# Minibinder edits at the surface of ribosomal protein eS24

The target was eS24, a small ribosomal subunit protein from the TACK group of archaea; the sequence used may represent one domain.

Target sequence: MNILSMEKRENKLLNRVEVIARVGFPGGTPKRAEIREEISKRLGKPVDLVFIRKIITEYGKREALVTATVYNRKEDALKFEPAHIIKRNEKGKEESK

Starting binder, 68 residues: GNYNMSKEDQESLLADYGENAYEVLRQVKGDIEKFRAMIARRFDLEDEEIEFMVDVFEREYLPEYRRQ

Computed backbone of the complex, before any changes:
């Protein structure tokens, strides 16, 4: 899969970067864990600081709309990221095994 | 059924996906079963989250859509 575009907005109040990305996939729909890793690589941040908020697939275009939050510190992620988002991103790791 | 989500988590889910879900409702011209099928296929959500979205949209947004 490839990141086709990425918009980044710094949120200094919450000490995080808010990401809107479009990802292309030549094969099957990418998994949450795969998208999380690709954003981690693009931004040079540990994967544990990257939280996927939504993934919406557009099958006709072989693209997905992705939004994520990327924190500078894990303390801030645990403080500000909604519990259901943290849980969903942890579940994606388990499914990749 | 009961949703295994807090009220805060439900509101956060709507904040993240609500606008996109409304666009899907327009695409299927208010057909709630087509809406369910499409968001289940396109959105990376658990089955319980999908049913929550369907329930909310059928009760709170579908009447407004039909008035347009």
């Amino acid at each position: 899969m490839n990141i086709l575009s990425m918009e980044k907005r710094e949120n200094k109040l919450l000490n995080r970067v808010e990401v809107i990305a479009r990802v292309g996939f030549p094969g099957g729909t990418p998994k949450r864990a795969e998208i999380r890793e690709e954003i981690s690589k693009r931004l040079g941040k540990p994967v544990d600081l990257v939280f996927i908020r939504k993934i919406i697939t557009e099958y006709g275009k072989r693209e997905a709309l992705v939004t994520a939050t990327v924190y500078n510190r894990k303390e801030d992620a645990l403080k500000f990221e909604p519990a259901h988002i943290i849980k969903r991103n942890e579940k994606g790791k388990e499914e990749s095994k | 059924g009961n949703y295994n989500m807090s009220k805060e988590d439900q509101e956060s889910l709507l904040a993240d996906y609500g606008e996109n879900a409304y666009e899907v409702l327009r695409q299927v011209k208010g057909d709630i079963e087509k809406f369910r099928a499409m968001i289940a296929r396109r959105f990376d959500l658990e089955d319980e989250e999908i049913e929550f979205m369907v329930d909310v949209f059928e009760r709170e947004y579908l009447p407004e859509y039909r008035r347009q």

The site on the target comprised a strand running from Arg53 to Glu58, the adjoining Tyr59, Arg32 on one helix, and His84, Ile85 and Arg88 on another. The binder faced it with its three helices and the loop joining the second to the third. Nothing was measured in the laboratory: structures and outcomes alike were computed.

All edits were made in the binder, and each trial was compared with the working design, the best up to that point.

## The binder's first helix and loop

Trial 1 made Ser12→Gln + Glu46→Asp. Ser12, in the first helix, had grazed target Pro82 and His84, while Glu46, in the loop, had formed a salt bridge with target Lys91. Predicted affinity decreased, and the starting binder remained the working design. Gln12 packed against His84 and Asp46 kept the salt bridge, so the contacts did not explain the loss.

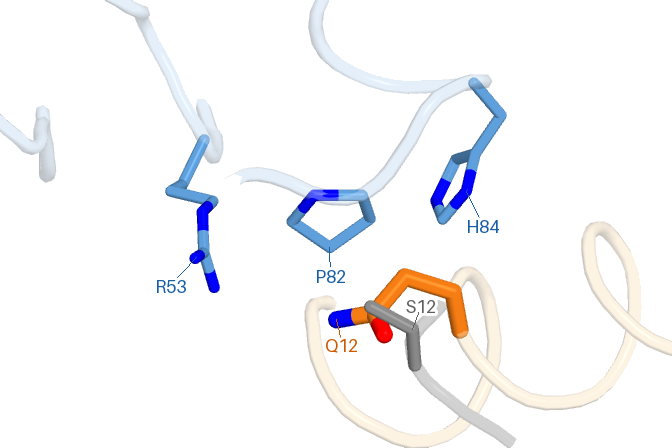
Ser12→Gln beside target Arg53, Pro82 and His84, with the old side chain gray, the new one orange and target residues blue. Dashes in these pictures mark polar contacts in a single prediction; the description keeps to bonds found in a majority of the models.

## The target strand and its neighbors

Trial 2 combined Tyr17→Ile + Arg41→Ile + Arg42→Ser + Asp44→Asn. Tyr17, in the first helix, had rested on target Lys54 and Ile56 and hydrogen-bonded to the Ile55 backbone. In the second helix, Arg41 had contacted target Tyr59, and Arg42 had bound the Thr57 backbone and Glu58. Loop residue Asp44 had paired its backbone with target Ile55 and its charge with Arg32. Computed binding went down sharply, leaving no reliable pose. Charged and packing groups had been removed together, so no single cause could be identified.

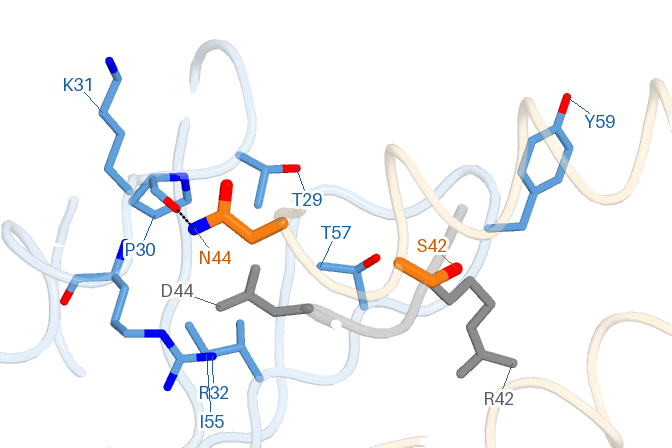
Arg42→Ser and Asp44→Asn, with target residues including Arg32, Ile55, Thr57 and Tyr59.

In trial 3, Tyr17→Ala + Arg41→Lys replaced the ring lying on target Lys54 and Ile56 and the arginine packed against target Tyr59. The predicted effect was strongly negative, and the binder could not be placed with confidence. Lysine preserved the charge but lacked arginine's flat guanidinium group, while alanine offered neither a ring nor a hydroxyl. Either loss may have mattered.

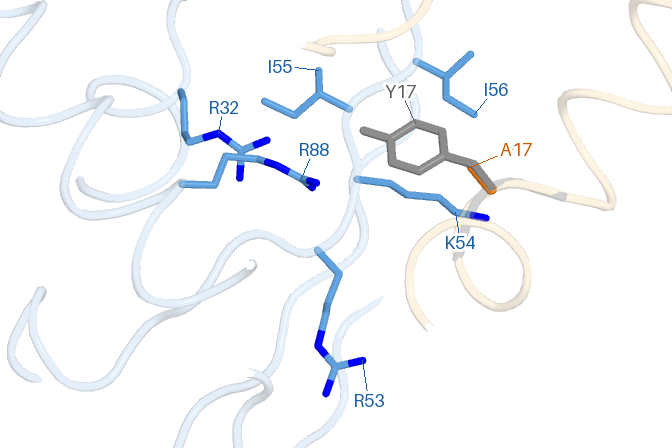
Tyr17→Ala overlaid on the earlier pose, near target Lys54, Ile55 and Ile56.

Trial 4 introduced Leu13→Lys + Asn20→Glu + Phe43→Gln + Glu46→His. In the first helix, Leu13 had brushed target His84, and Asn20 had hydrogen-bonded to Lys54 and packed on Ile56. In the loop, Phe43 had also covered target Ile56, and Glu46 had paired with Lys91. The set was predicted to destabilize the complex severely, and no dependable structure emerged. Exchanging hydrophobic side chains for polar ones plausibly weakened packing, including that around Ile56.

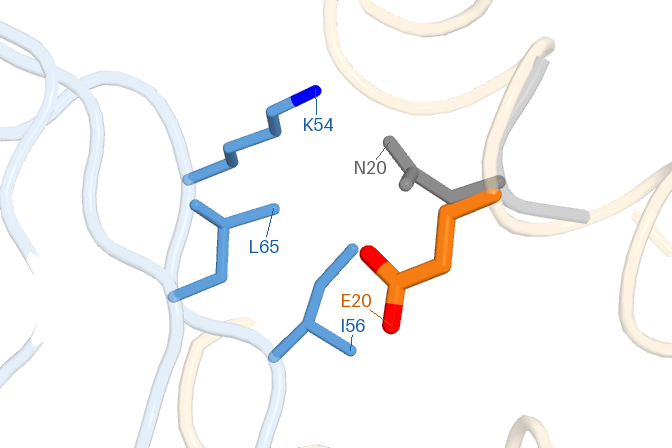
Asn20→Glu superimposed on the earlier pose, with target Lys54, Ile56 and Leu65.

Trial 5 altered adjacent loop residues with Phe43→Tyr + Asp44→Thr. The former had packed on target Ile56, and the latter had engaged target Ile55 and Arg32. Predicted affinity decreased greatly, and the binding geometry was unresolved. Threonine could not form a salt bridge with Arg32, although the hydroxyl added at position 43 could also have been responsible.

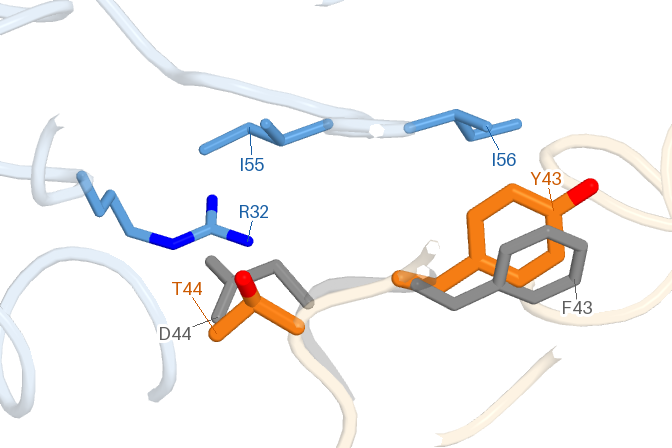
Asp44→Thr and Phe43→Tyr laid onto the earlier pose, beside target Arg32, Ile55 and Ile56.

The edits in trial 6 were Arg42→Glu + Leu45→Val. Arg42 had bonded to target Thr57 and Glu58, whereas Leu45, in the loop, had only skimmed target Arg88. The pair was predicted to diminish binding drastically, with no credible pose. Reversing the charge at position 42 would have turned attraction to Glu58 into repulsion, a likely contributor.

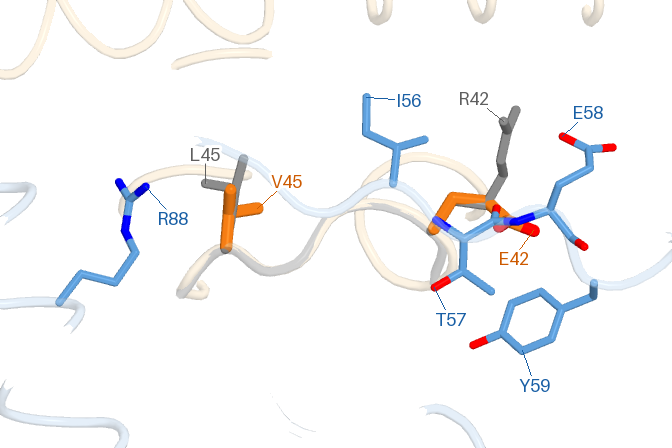
Arg42→Glu and Leu45→Val on the earlier pose, with target Thr57, Glu58 and Arg88.

Trial 7 made Arg42→Lys + Leu62→Ile. Besides its salt bridge with target Glu58, Arg42 had reached the Thr57 backbone with both its main chain and its side chain. Leu62, in the third helix, had no persistent target contact. Computed binding went down. Lys42 retained the salt bridge and main-chain pairing but lost the side-chain hydrogen bond, and Ile62 stayed clear of the target. Arginine may therefore have supplied more than charge, though an effect of Ile62 on the fold could not be excluded.

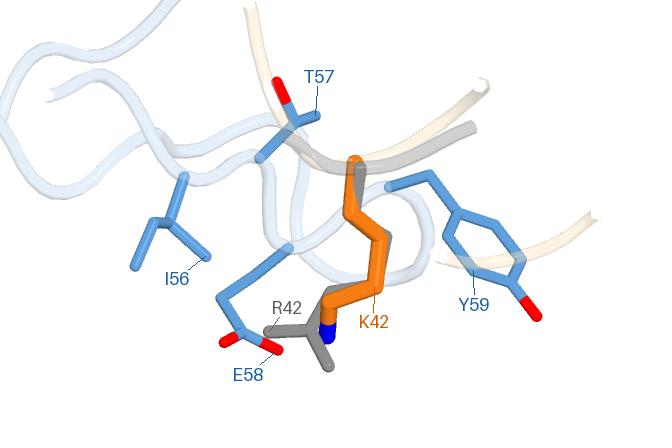
Arg42→Lys next to target Ile56, Thr57, Glu58 and Tyr59.

## The target's His84–Arg88 helix and the adjacent strand

Trial 8 paired Tyr17→Gln + Glu49→Ala. Tyr17 had lain along target Lys54 to Ile56, and Glu49, in the third helix, had formed a salt bridge with target Arg88. A large negative effect was predicted, and the binder's position became uncertain. Glutamine could still donate a hydrogen bond but probably could not replace the ring's packing, and alanine removed a charge partner for Arg88.

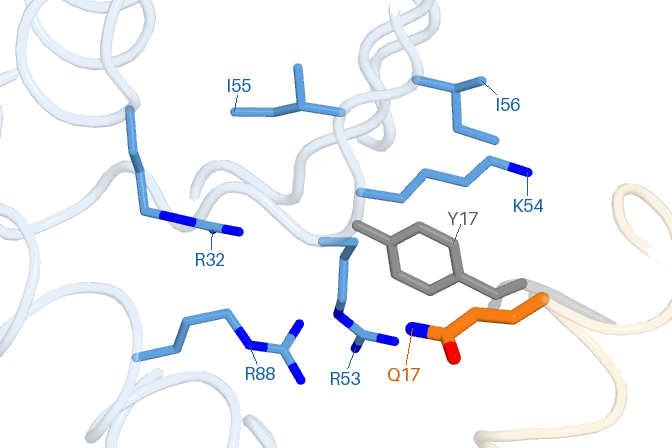
Tyr17→Gln overlaid on the earlier pose, among target Lys54, Ile55, Ile56 and Arg88.

Trial 9 comprised Leu13→Ile + Arg41→Gln + Leu45→Trp + Glu46→Asp. The leucines had made marginal contact with target His84 and Arg88, respectively; Arg41 had leaned on target Tyr59, and Glu46 had bridged to Lys91. Predicted affinity decreased steeply, without a trustworthy pose. Crowding by tryptophan and weaker packing on Tyr59 were both possible, but neither was isolated.

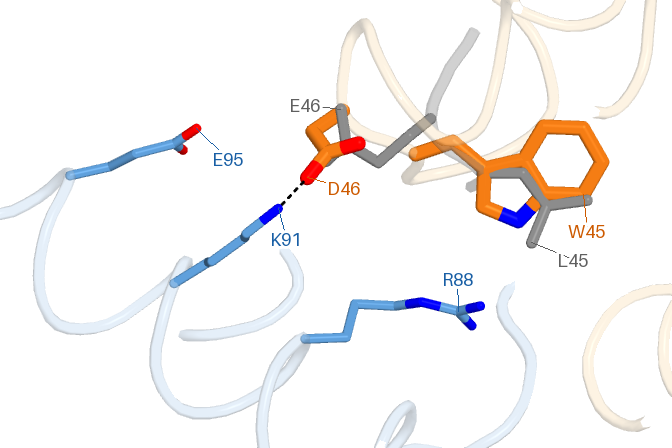
Glu46→Asp and Leu45→Trp, with target Arg88, Lys91 and Glu95.

In trial 10, the edits were Asp9→Gln + Glu49→Arg. Asp9, in the first helix, had packed on and hydrogen-bonded to target His84, and Glu49 had paired with target Arg88. Together they were predicted to destabilize the complex markedly, and no arrangement was well supported. Both removed acids facing a basic surface, and Arg49 would probably have repelled Arg88.

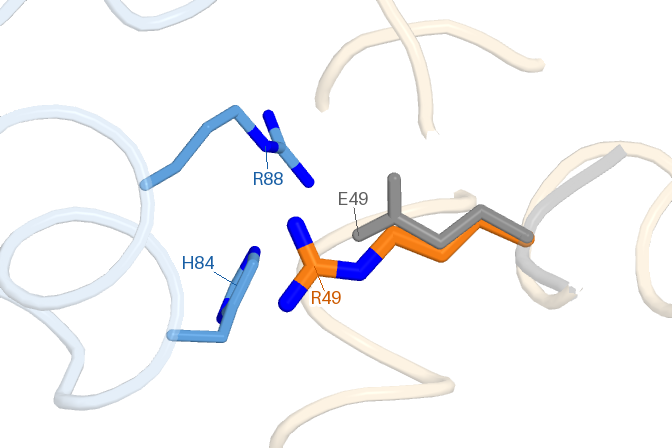
Glu49→Arg superimposed on the earlier pose, near target His84 and Arg88.

Trial 11 changed the first helix with Leu13→Tyr + Asp16→Ile. Leu13 had scarcely reached target His84. Asp16 had packed on and formed a salt bridge with target Arg53, and its backbone had hydrogen-bonded to Lys54. Predicted affinity increased, and this variant became the working design.

Tyr13 packed on His84 and hydrogen-bonded to it. Ile16 gave up the salt bridge but kept the backbone bond and packed against target Arg53, Lys54 and Ile85. Elsewhere in the binder, Ser12 gained a hydrogen bond to His84 as Asp9 lost its own, Arg42 packed on target Ile56, and the Asp44 backbone bonded to target Arg88. Broader packing, including on the nonpolar stems of the basic side chains, apparently outweighed the lost charge pair, though the two edits could not be credited separately.

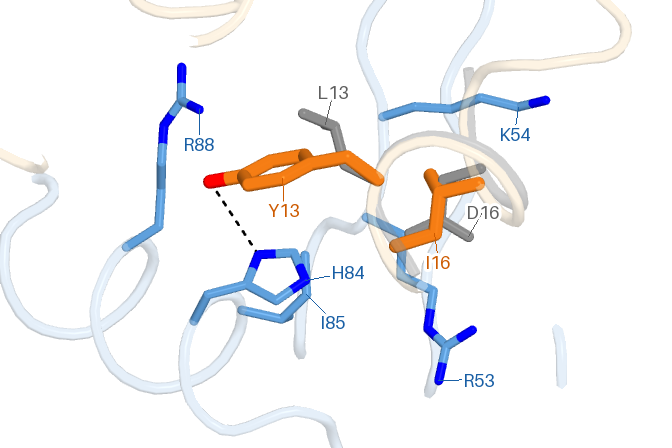
Asp16→Ile and Leu13→Tyr, with target Arg53, Lys54, His84, Ile85 and Arg88.

## The binder's loop and the helices around it

Trial 12 applied Asp9→His + Asp44→Gln. Asp9 had still packed on target His84, while Asp44 had by then formed salt bridges with both target Arg32 and Arg88 alongside its backbone pairing with Ile55. Computed binding went down substantially, and the complex could not be modelled reliably. A neutral amide would have suited the space between two arginines poorly, although His9 may have contributed.

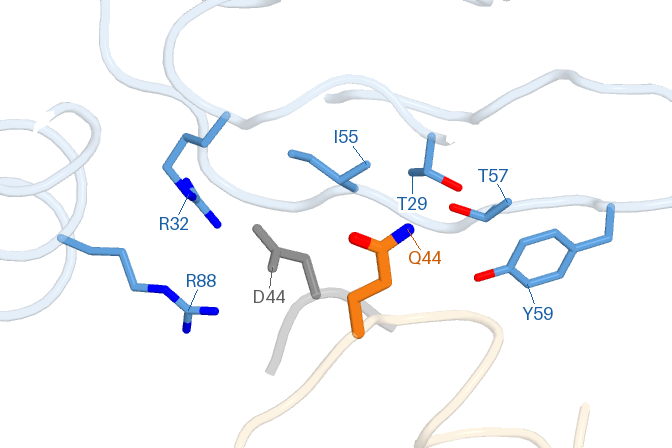
Asp44→Gln on the earlier pose, with target residues including Arg32, Ile55 and Arg88.

Trial 13 brought together Asn20→Ala + Arg41→Ile + Arg42→Gln + Asp44→Glu. Asn20 had touched target Lys54 and Ile56, the arginines had contacted target Ile56, Thr57 and Tyr59, and Asp44 had engaged target Arg32, Ile55 and Arg88. The combination was predicted to diminish binding heavily and yielded no convincing pose. Glutamate preserved the charge at position 44, but its extra length may have fitted badly, or the other edits may have accounted for the loss.

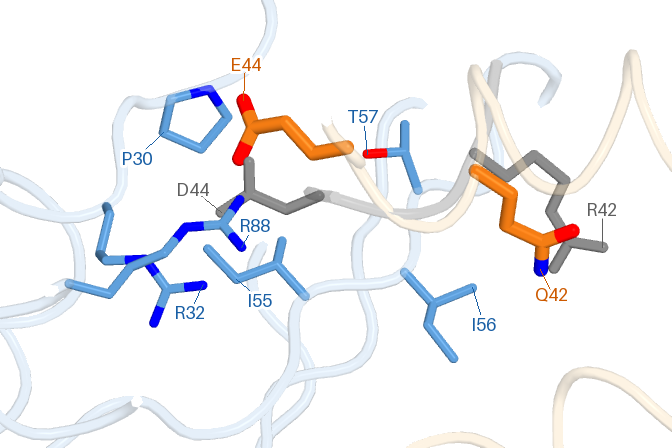
Asp44→Glu and Arg42→Gln laid onto the earlier pose, near target Arg32, Ile55, Thr57 and Arg88.

Trial 14 made Asn20→Asp + Glu33→Ala + Glu46→Leu + Phe52→Met. Asn20 had hydrogen-bonded to target Lys54 and packed on Ile56, and Glu46 had by this stage only grazed target Arg88. Glu33 and Phe52, in the second and third helices, had no lasting target contacts. The edits were predicted to boost binding, and all four entered the working design.

Asp20 formed a salt bridge with Lys54 while remaining on Ile56, and Leu46 packed against Arg88. Ala33 and Met52 stayed away from the target. Adding charge at position 20 without adding length, and placing a nonpolar side chain along Arg88, were plausible reasons, but neither was tested alone.

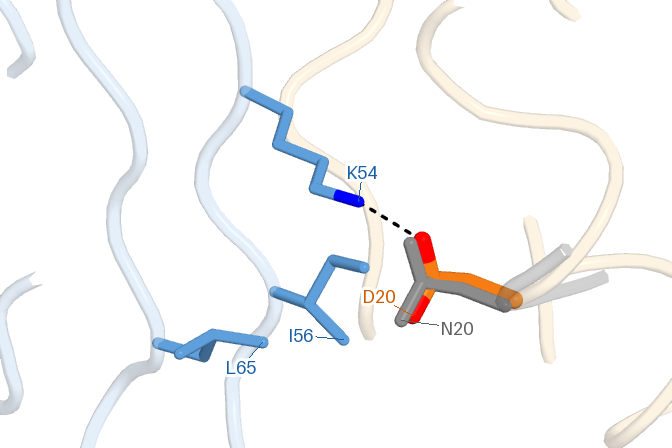
Asn20→Asp beside target Lys54, Ile56 and Leu65.

## Target His84 and the Ile56–Tyr59 segment

In trial 15, Asp9→Leu + Tyr13→Asp replaced two residues that had packed on target His84, with Tyr13 also hydrogen-bonding to it. The predicted effect was negative and large, with no well-defined pose. A short aspartate probably could not reproduce the tyrosine's reach and packing, though Leu9 might have shared the blame.

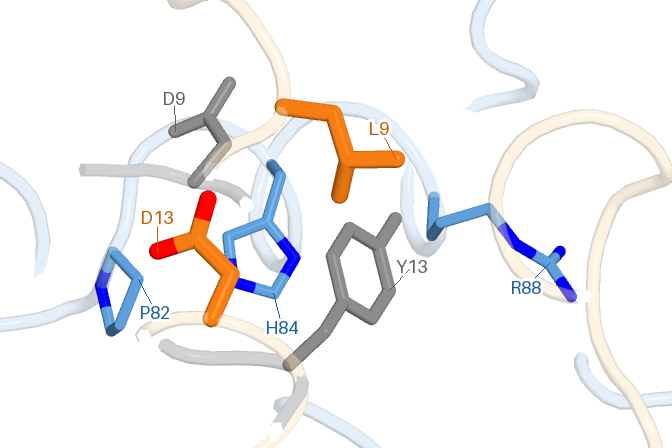
Tyr13→Asp and Asp9→Leu overlaid on the earlier pose, with target Pro82, His84 and Arg88.

Trial 16 consisted of Arg41→Tyr + Arg42→Asn + Phe43→Tyr + Leu45→Phe. Arg41 had packed on target Tyr59, Arg42 had spanned target Ile56 to Glu58, Phe43 had covered Ile56, and Leu45 had brushed target Arg88. Predicted affinity decreased sharply, and the binder's placement was unreliable. Asparagine lacked the charge to pair with Glu58, and the new aromatic groups may have crowded this segment.

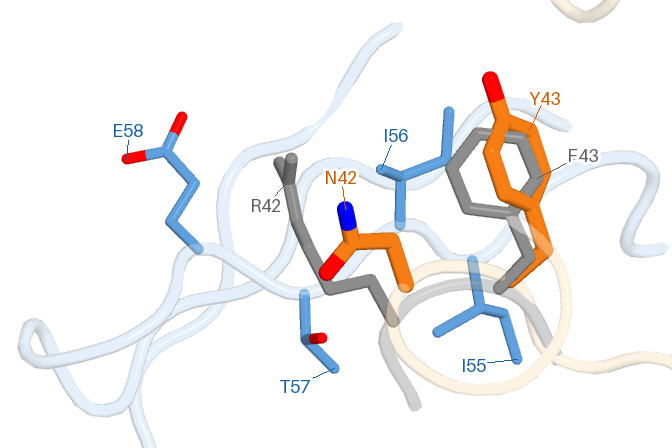
Arg42→Asn and Phe43→Tyr, with target Ile55, Ile56, Thr57 and Glu58.

Trial 17 combined Arg41→Val + Arg42→Glu + Leu46→Phe + Glu49→Gln. The arginines had contacted target Ile56 to Tyr59, Leu46 had packed on target Arg88, and Glu49 had formed a salt bridge with it. Computed binding went down by a wide margin, again without a dependable structure. Repulsion from target Glu58 and loss of the acid facing Arg88 were likely contributors.

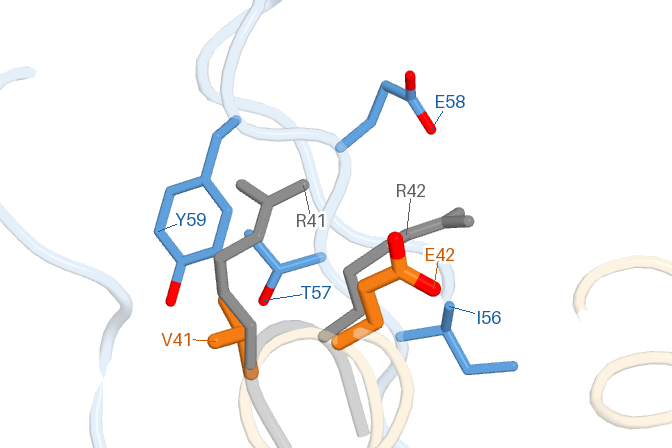
Arg42→Glu and Arg41→Val superimposed on the earlier pose, beside target Ile56, Thr57, Glu58 and Tyr59.

## The complete interface

The best design overall came from trial 14 and carried Leu13→Tyr + Asp16→Ile + Asn20→Asp + Glu33→Ala + Glu46→Leu + Phe52→Met. Its predicted binding was far stronger than that of the starting binder, and its interface was modelled with confidence.

Final sequence: GNYNMSKEDQESYLAIYGEDAYEVLRQVKGDIAKFRAMIARRFDLLDEEIEMMVDVFEREYLPEYRRQ

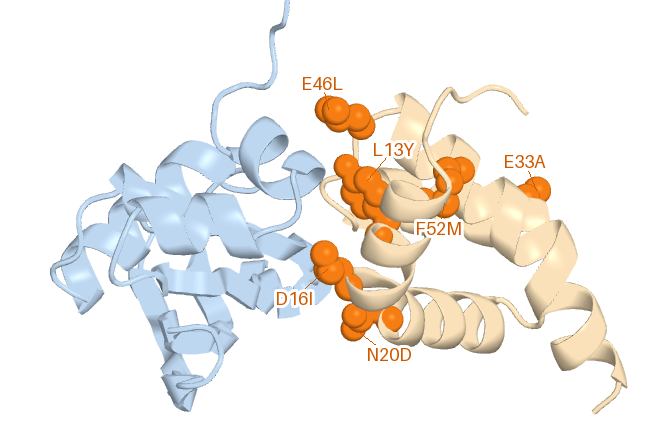
The whole final complex, with the target pale blue, the binder pale orange and side chains that differ from the start as orange spheres.

Along the target strand, the predictions favored backbone hydrogen bonds from binder positions 16, 42 and 44, supported by matching charges. Binder Arg42 faced target Glu58, Asp20 faced Lys54, Asp44 lay between Arg32 and Arg88, and Glu49 also paired with Arg88.

They also favored packing around these polar contacts: binder Tyr13 on target His84, with Ser12 and Asp9 alongside; Ile16 against Arg53, Lys54 and Ile85; Tyr17 on Lys54; Phe43 on Ile56; Arg41 on Tyr59; and Leu46 on Arg88. A basic target residue thus did not always call for an acid, since its stem could serve as a packing surface.

The predictions disfavored reversing the charge at binder position 42 or 49, or removing the ring at position 13 or 17. Every variant that altered Asp9, Tyr17, Arg41, Arg42, Phe43, Asp44, Leu45 or Glu49 had lower predicted affinity, even with conservative replacements. Because edits always came in groups, the results favored preserving these residues as a set without showing that each was essential.